# Fitting a nanobody to RelB

How can one binder suit a surface that is both oily and charged? This site on the bacterial addiction module antitoxin RelB mixes leucines, valines and an isoleucine with acidic and basic side chains. Covering nonpolar groups is generally favorable, but burying a charge without a partner is costly.

Target sequence: MYKIEYVESVQDDLLDISKSNKERIRRAIEKKLATNPIEFGQPLQYSLKGLRRLRVGDYRIIFQIEENKKVVLVVKIGHRKEVYG

Starting nanobody sequence: QVQLVESGGGLVQPGGSLRLSCVASGFTISSSNVVAHGWFRQAPGKEREGLSLILASGGGRTSYSDSVKGRFTISRDNAKNTVYLQMNSLKPEDTAVYYCVALRLTRRGEYNYWGQGTQVTVSS

All structures and binding effects here are computed, not measured, and could be mistaken. Numbering runs sequentially along each chain, without an antibody scheme. Each step makes replacements in the current lead, the best binder so far.

## 1. L103D and L105A

Does the L103D, L105A variant outperform the starting design? No, it is predicted to underperform.

These CDR3 leucines rest against target L44 and I62, respectively. Aspartate instead hydrogen-bonds to target S47, while alanine hardly reaches I62. The new bond probably cannot repay the lost nonpolar contact. The starting design remains the current lead.

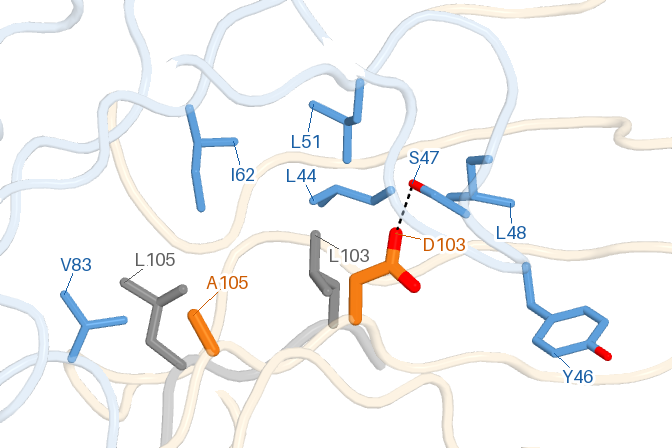
L103D and L105A near target L44, S47 and I62, with old side chains gray, new ones orange and target residues blue. These views use one predicted model apiece and draw its polar contacts as dashes; only those that persist from model to model count as bonds in the text.

## 2. N112D

Does N112D leave binding unchanged? Yes, predicted binding is about the same.

Binder N112 hydrogen-bonds to the backbone of target Q45 and Y46. Aspartate stays against Y46 and bonds to the S47 backbone instead, apparently an even trade along this loop. The replacement is not kept.

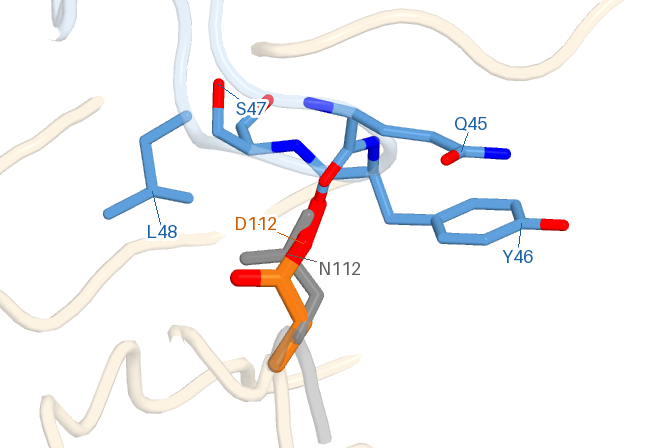
N112D beside target Q45, Y46 and S47.

## 3. S32Y, G58S and R108S

Do S32Y, G58S and R108S make a better or a worse binder? Neither; it is predicted to stay comparable.

In CDR1, Y32 retains the backbone bond to target K76, meets D13 and bonds to the I77 backbone. Binder S58 only grazes target E8, and position 108 has no lasting contact before or after. Binder G109 gains a backbone bond to target R60. The extra contacts bring no clear benefit, and the current lead stands.

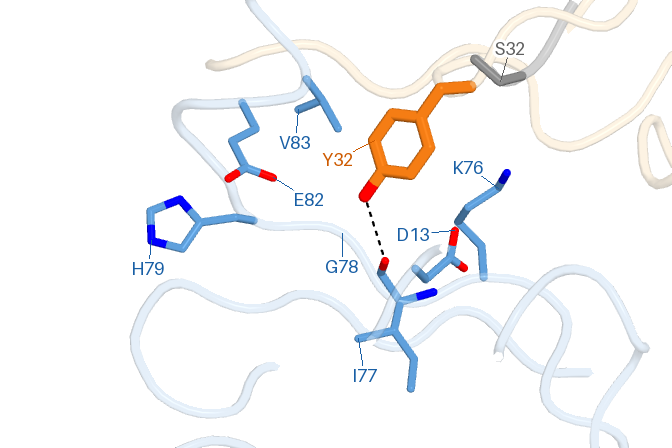
S32Y near target D13, K76 and I77.

## 4. S32Y, A56G and R108S

What would you expect from S32Y, A56G and R108S together? Expect stronger binding, probably.

Binder Y32 keeps its bond to target K76 and lies against Y84, while S108 remains free. In CDR2, G56 comes just within reach of target V7, S9 and V75. Its neighbor S57 gains hydrogen bonds to target S9 and K76, and binder G109 bonds to target R60.

Removing alanine's methyl group may let CDR2 settle closer, though this step does not isolate A56G. All three replacements enter the current lead.

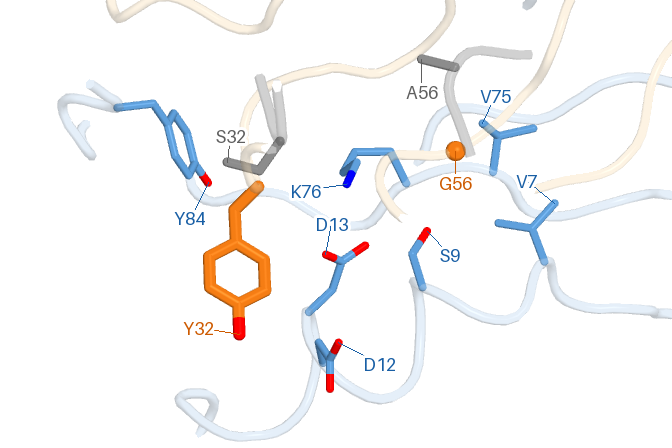
S32Y and A56G with target V7, S9, V75, K76 and Y84.

## 5. G58S and R107Y

Is the G58S, R107Y variant affinity-enhancing, affinity-reducing or neutral? It is predicted to be neutral.

Binder position 58 still just brushes target S9. In CDR3, position 107 exchanges target V83 for K81 and Y84, while binder Y32 picks up V83 and bonds to the nearby target backbone. Contacts seem redistributed without net gain, and neither replacement is kept.

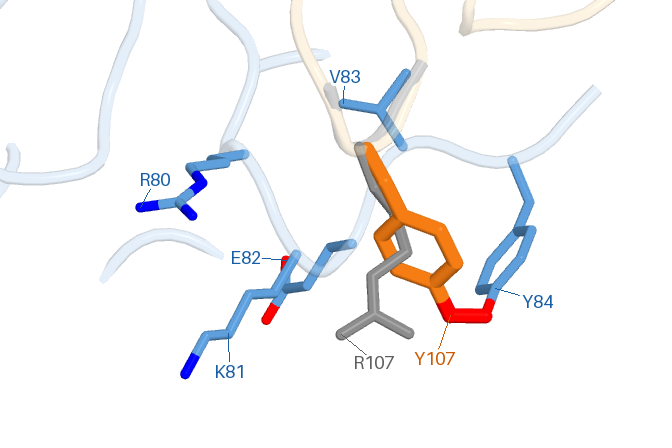
R107Y near target K81, V83 and Y84.

## 6. G58P, R107F and G109L

Do G58P, R107F and G109L strengthen binding? No, predicted binding gets much weaker.

Binder F107 meets target K81 and V83 and bonds to the E82 backbone, but L109 loses glycine's backbone bond to target R60. Binder P58 still skims target S9, while V34 and S57 lose their bonds to the target. Replacing two flexible glycines with a rigid and a bulky residue may distort both loops. The set is dropped.

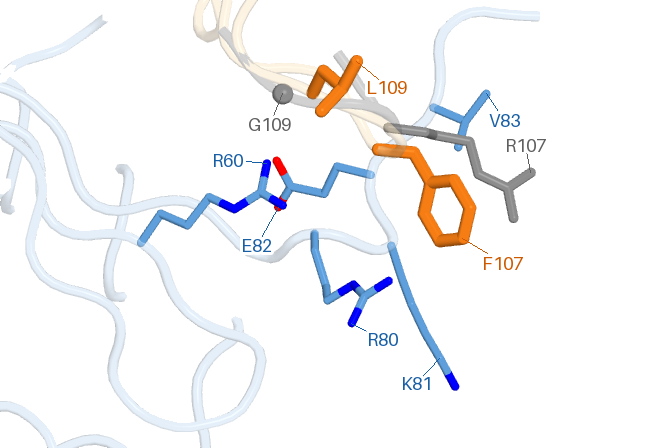
R107F and G109L with target R60, K81, E82 and V83.

## 7. R61E and V101P

Does the R61E, V101P variant outperform the current lead? No, its modelled binding is weaker.

Binder R61, in CDR2, forms salt bridges with target E5 and E66 and leans on L73. Glutamate instead puts a negative charge near E66, which probably repels it. Proline also removes a light contact with target L48, and binder S57 loses its bonds, so the cause may be shared. Neither replacement is kept.

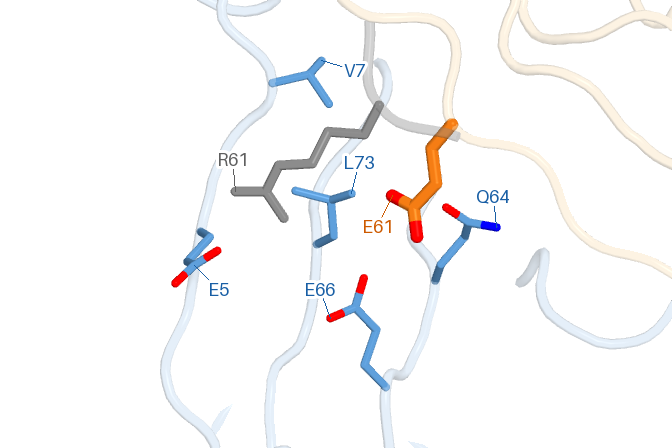
R61E near target E5, E66 and L73.

## 8. R61F, L105I and G109N

Do R61F, L105I and G109N leave binding unchanged? No, predicted binding falls sharply.

Phenylalanine keeps contact with target L73 but cannot form salt bridges. Binder L105 touches target R60, I62 and K76, whereas isoleucine holds only R60. Binder N109 loses the backbone bond to that arginine, and V34 and S57 lose their bonds too. Any of these losses could contribute, and the current lead stays.

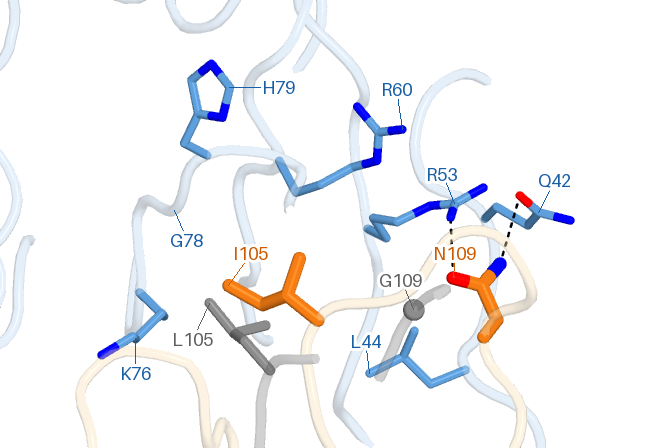
L105I and G109N near target R53, R60 and K76.

## 9. Y32S, N33D and R61L

Do Y32S, N33D and R61L give a better or a worse binder? A worse one, in the prediction.

Binder S32 keeps the backbone bond to target K76 but gives up Y84, and binder D33 scarcely reaches K76. Leucine at 61 forfeits both salt bridges. The binder shifts, and its V34 and S57 lose their hydrogen bonds. No single cause can be separated out, and the replacements are discarded.

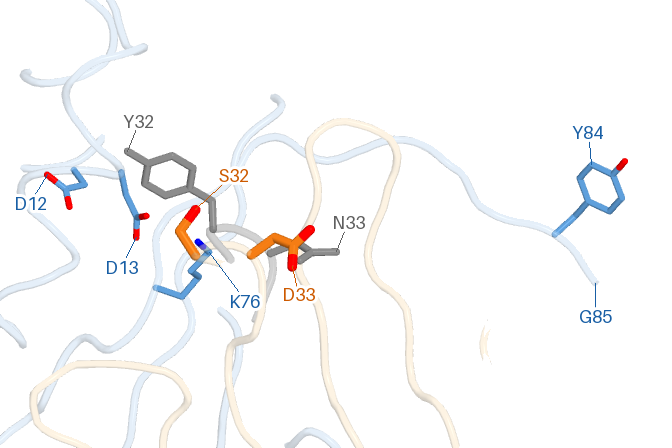
Y32S and N33D near target K76 and Y84.

## 10. S57D

What would you expect if S57D were applied? Expect weaker binding, most likely.

Serine's hydrogen bond to target K76 becomes a salt bridge, and the backbone bond to S9 survives. However, binder V34 and V35 lose their hold on K76, and binder R61 loses its bridge to target E5. One attractive charge pair seems to cost several surrounding contacts. Serine stays.

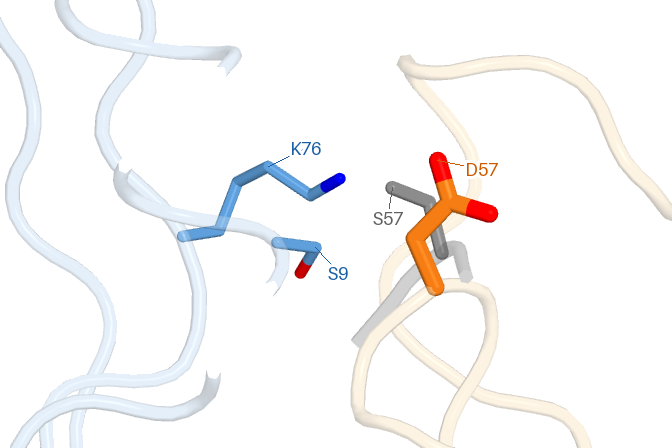
S57D with target S9 and K76.

## 11. G56L

Is G56L affinity-enhancing, affinity-reducing or neutral? It is computed to reduce affinity.

Glycine lightly touches target V7, S9 and V75, but leucine finds no stable partner. Binder V34 and S57 lose their bonds to target K76, and binder E110 leaves target I62. A bulky side chain probably disturbs the close fit of CDR2, so glycine stays.

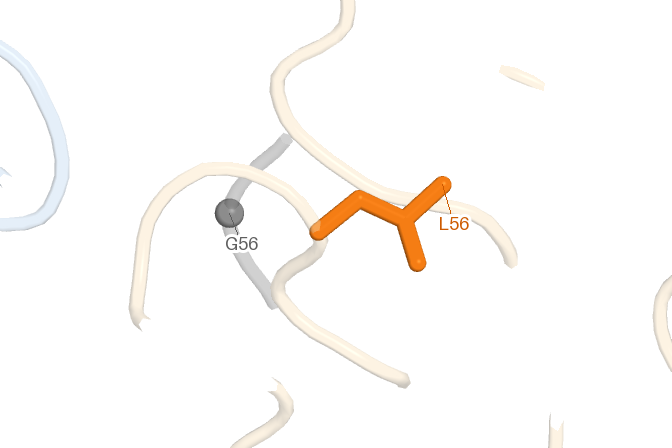
G56L, with the old binder laid onto the new pose and no target residue close enough to draw.

## 12. L53K, L103I and R107G

Do L53K, L103I and R107G strengthen binding? No, predicted binding stays about the same.

In CDR2, K53 gives up target L51 but still covers L48, adding hydrogen bonds to Q64 and the K49 backbone. Lysine's long carbon chain and polar tip can serve both roles. Binder I103 also meets L48, while G107 trades contact with target V83 for a backbone bond to E82. Gains and losses appear to balance, and none is carried forward.

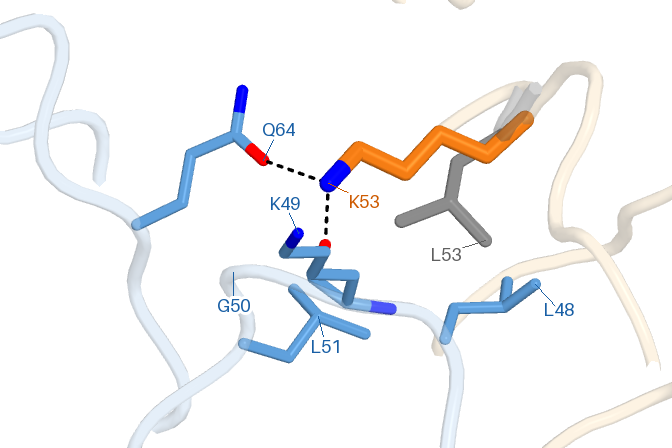
L53K beside target L48, K49, L51 and Q64.

## 13. G58S and Y111R

Does the G58S, Y111R variant outperform the current lead? Yes, it is predicted to bind better.

Binder position 58 only brushes target S9 either way, and neither residue at 111, in CDR3, holds a contact. The contacts do not explain the gain. G58S also appears in two neutral variants, but neither replacement is tested alone. Both join the current lead.

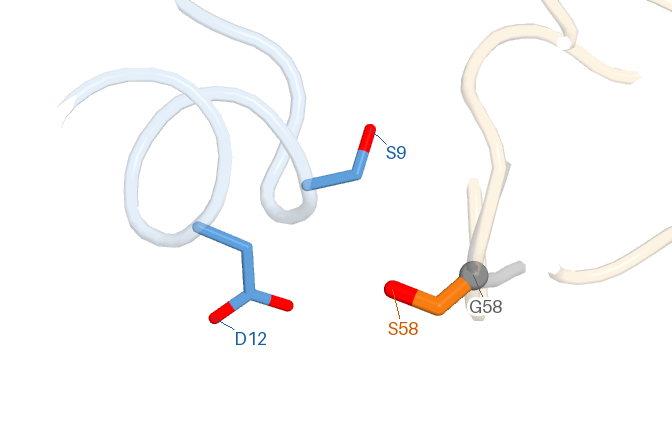
G58S near target S9 and D12.

## 14. N33I

Does N33I leave binding unchanged? No, predicted binding goes up.

Asparagine at this CDR1 position has no stable partner, whereas isoleucine rests on target V83. Binder L105 also reaches V83 as R107 leaves it, and binder R61 adds contact with target V7. Surrounding V83 with nonpolar side chains plausibly explains the gain. N33I is carried forward.

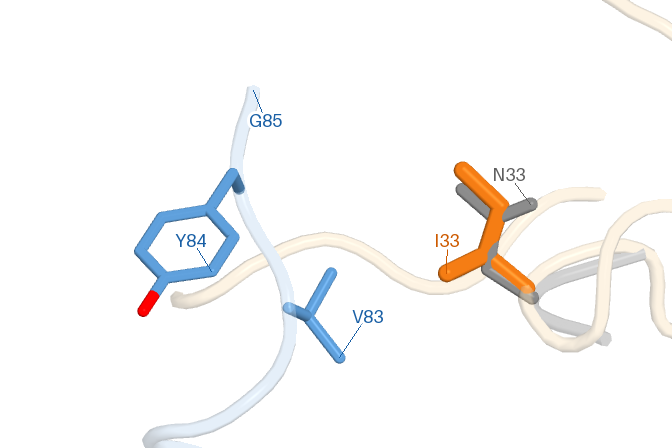
N33I beside target V83, Y84 and G85.

## 15. E110M

Does E110M make a better or a worse binder? A far worse one, by prediction.

In CDR3, E110 lies against target L44, R53 and I62 and forms salt bridges with R53 and R60. Methionine retains only L44. It has similar reach but no charge, which suggests that pairing with the arginines matters greatly. Glutamate stays.

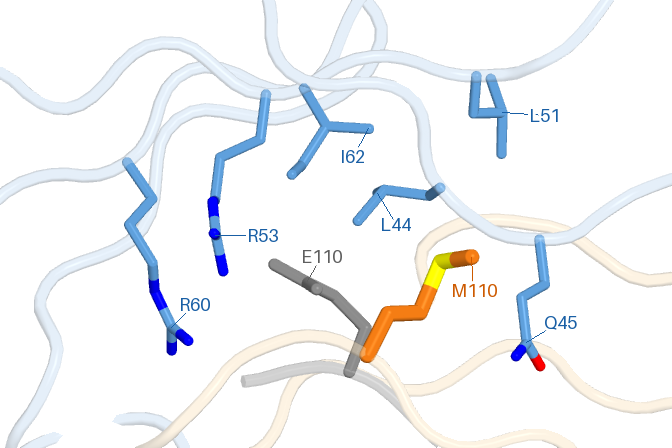
E110M among target L44, R53, R60 and I62.

## 16. E110D

What would you expect from E110D? Weaker binding is the likely expectation.

Aspartate preserves contact with target L44 and the bridge to R53, but loses R60 and I62. Being one carbon shorter, it probably cannot span both arginines. The predicted loss is milder than with methionine, suggesting that charge and length both count. The current lead is unchanged.

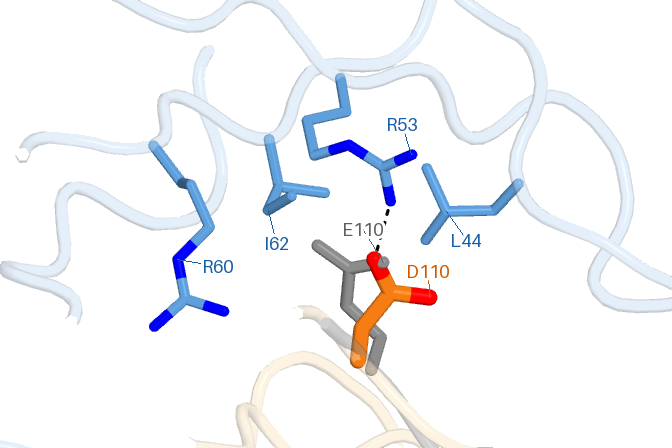
E110D with target L44, R53, R60 and I62.

## 17. A36R and G109R

Is the A36R, G109R variant affinity-enhancing, affinity-reducing or neutral? It is predicted to reduce affinity greatly.

In the current lead, A36 grazes target L48 and the G109 backbone bonds to target R60. The variant cannot be placed reliably on the target, so its contacts are unknown. Two large positive side chains may be hard to fit near this basic surface. Neither is kept.

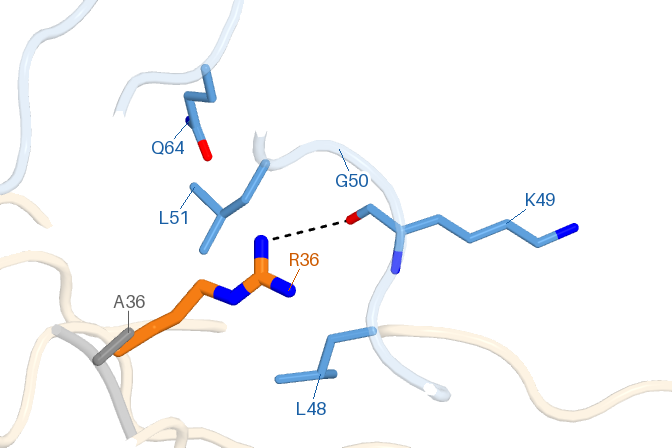
A36R with target L48, K49, L51 and Q64.

## 18. L55V and L105G

Do L55V and L105G strengthen binding? No, modelled binding gets much weaker.

In CDR2, V55 still touches target V75, but binder G105 has only glancing contacts where leucine covered target K76 and V83. The binder shifts, gaining contacts with target Y46 and S47 while its I33 leaves V83 and its V34 and S57 release K76. Lost bulk at 105 is a plausible cause, though not isolated. Both leucines stay.

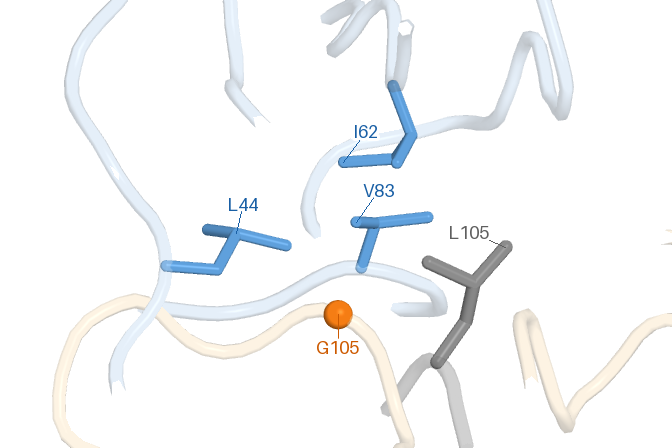
L105G near target L44, I62 and V83, with the old binder laid onto the new pose.

## 19. V34E and S57D

Does the V34E, S57D variant outperform the current lead? No, it is predicted to fall far short.

Binder V34 and S57 both bond to target K76, yet neither acidic replacement does. E34 has no lasting contact, D57 merely skims target S9, and binder V35 also leaves K76. As in step 10, geometry around this lysine seems to matter more than opposite charge. The pair is dropped.

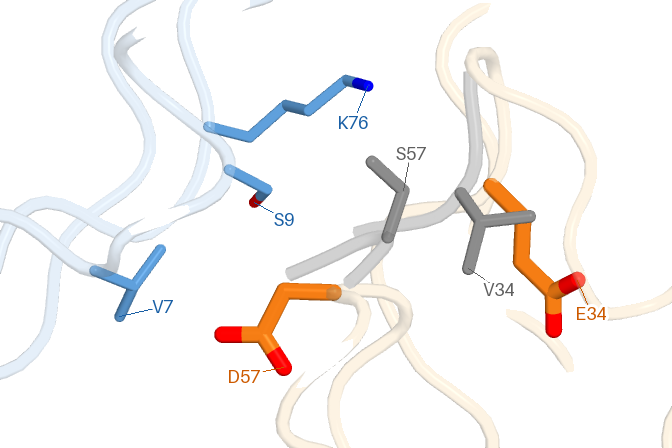
V34E and S57D with target V7, S9 and K76.

## The resulting design

The best design is the lead from step 14, carrying S32Y, N33I, A56G, G58S, R108S and Y111R. It is predicted to bind far better than the start, with moderate confidence in the modelled interface.

Final sequence: QVQLVESGGGLVQPGGSLRLSCVASGFTISSYIVVAHGWFRQAPGKEREGLSLILGSSGGRTSYSDSVKGRFTISRDNAKNTVYLQMNSLKPEDTAVYYCVALRLTRSGERNYWGQGTQVTVSS

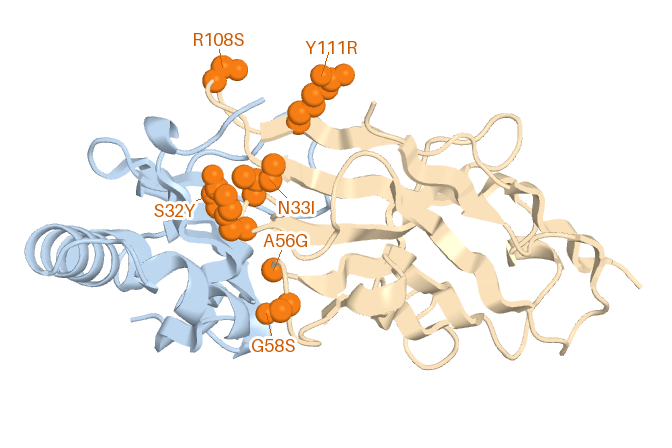
The whole final complex, with the target pale blue, the binder pale orange and side chains that differ from the start as orange spheres.

## What RelB wants from a binder

The predictions favor precisely placed charges. Glutamate at binder 110 spans target R53 and R60, and both a shorter acid and an uncharged side chain fare worse. Arginine at binder 61 suits target E5, although its replacements all come with other changes.

They also favor nonpolar cover: binder I33 and L105 on target V83, V35 on target I62, L55 on target V75, and F40, L53, V101 and L103 around target L48. Among these, only I33 is tested alone, and one variant tolerates lysine at 53 with isoleucine at 103.

Finally, they favor loops that keep their hydrogen bonds. Target K76 is held by the backbones of binder Y32 and V34 and by S57, while target R60 meets the backbones of binder T106 and G109. On this evidence, keep glycine at binder 56 and 109, avoid acidic replacements around target K76, and avoid stripping nonpolar bulk from binder 103 and 105.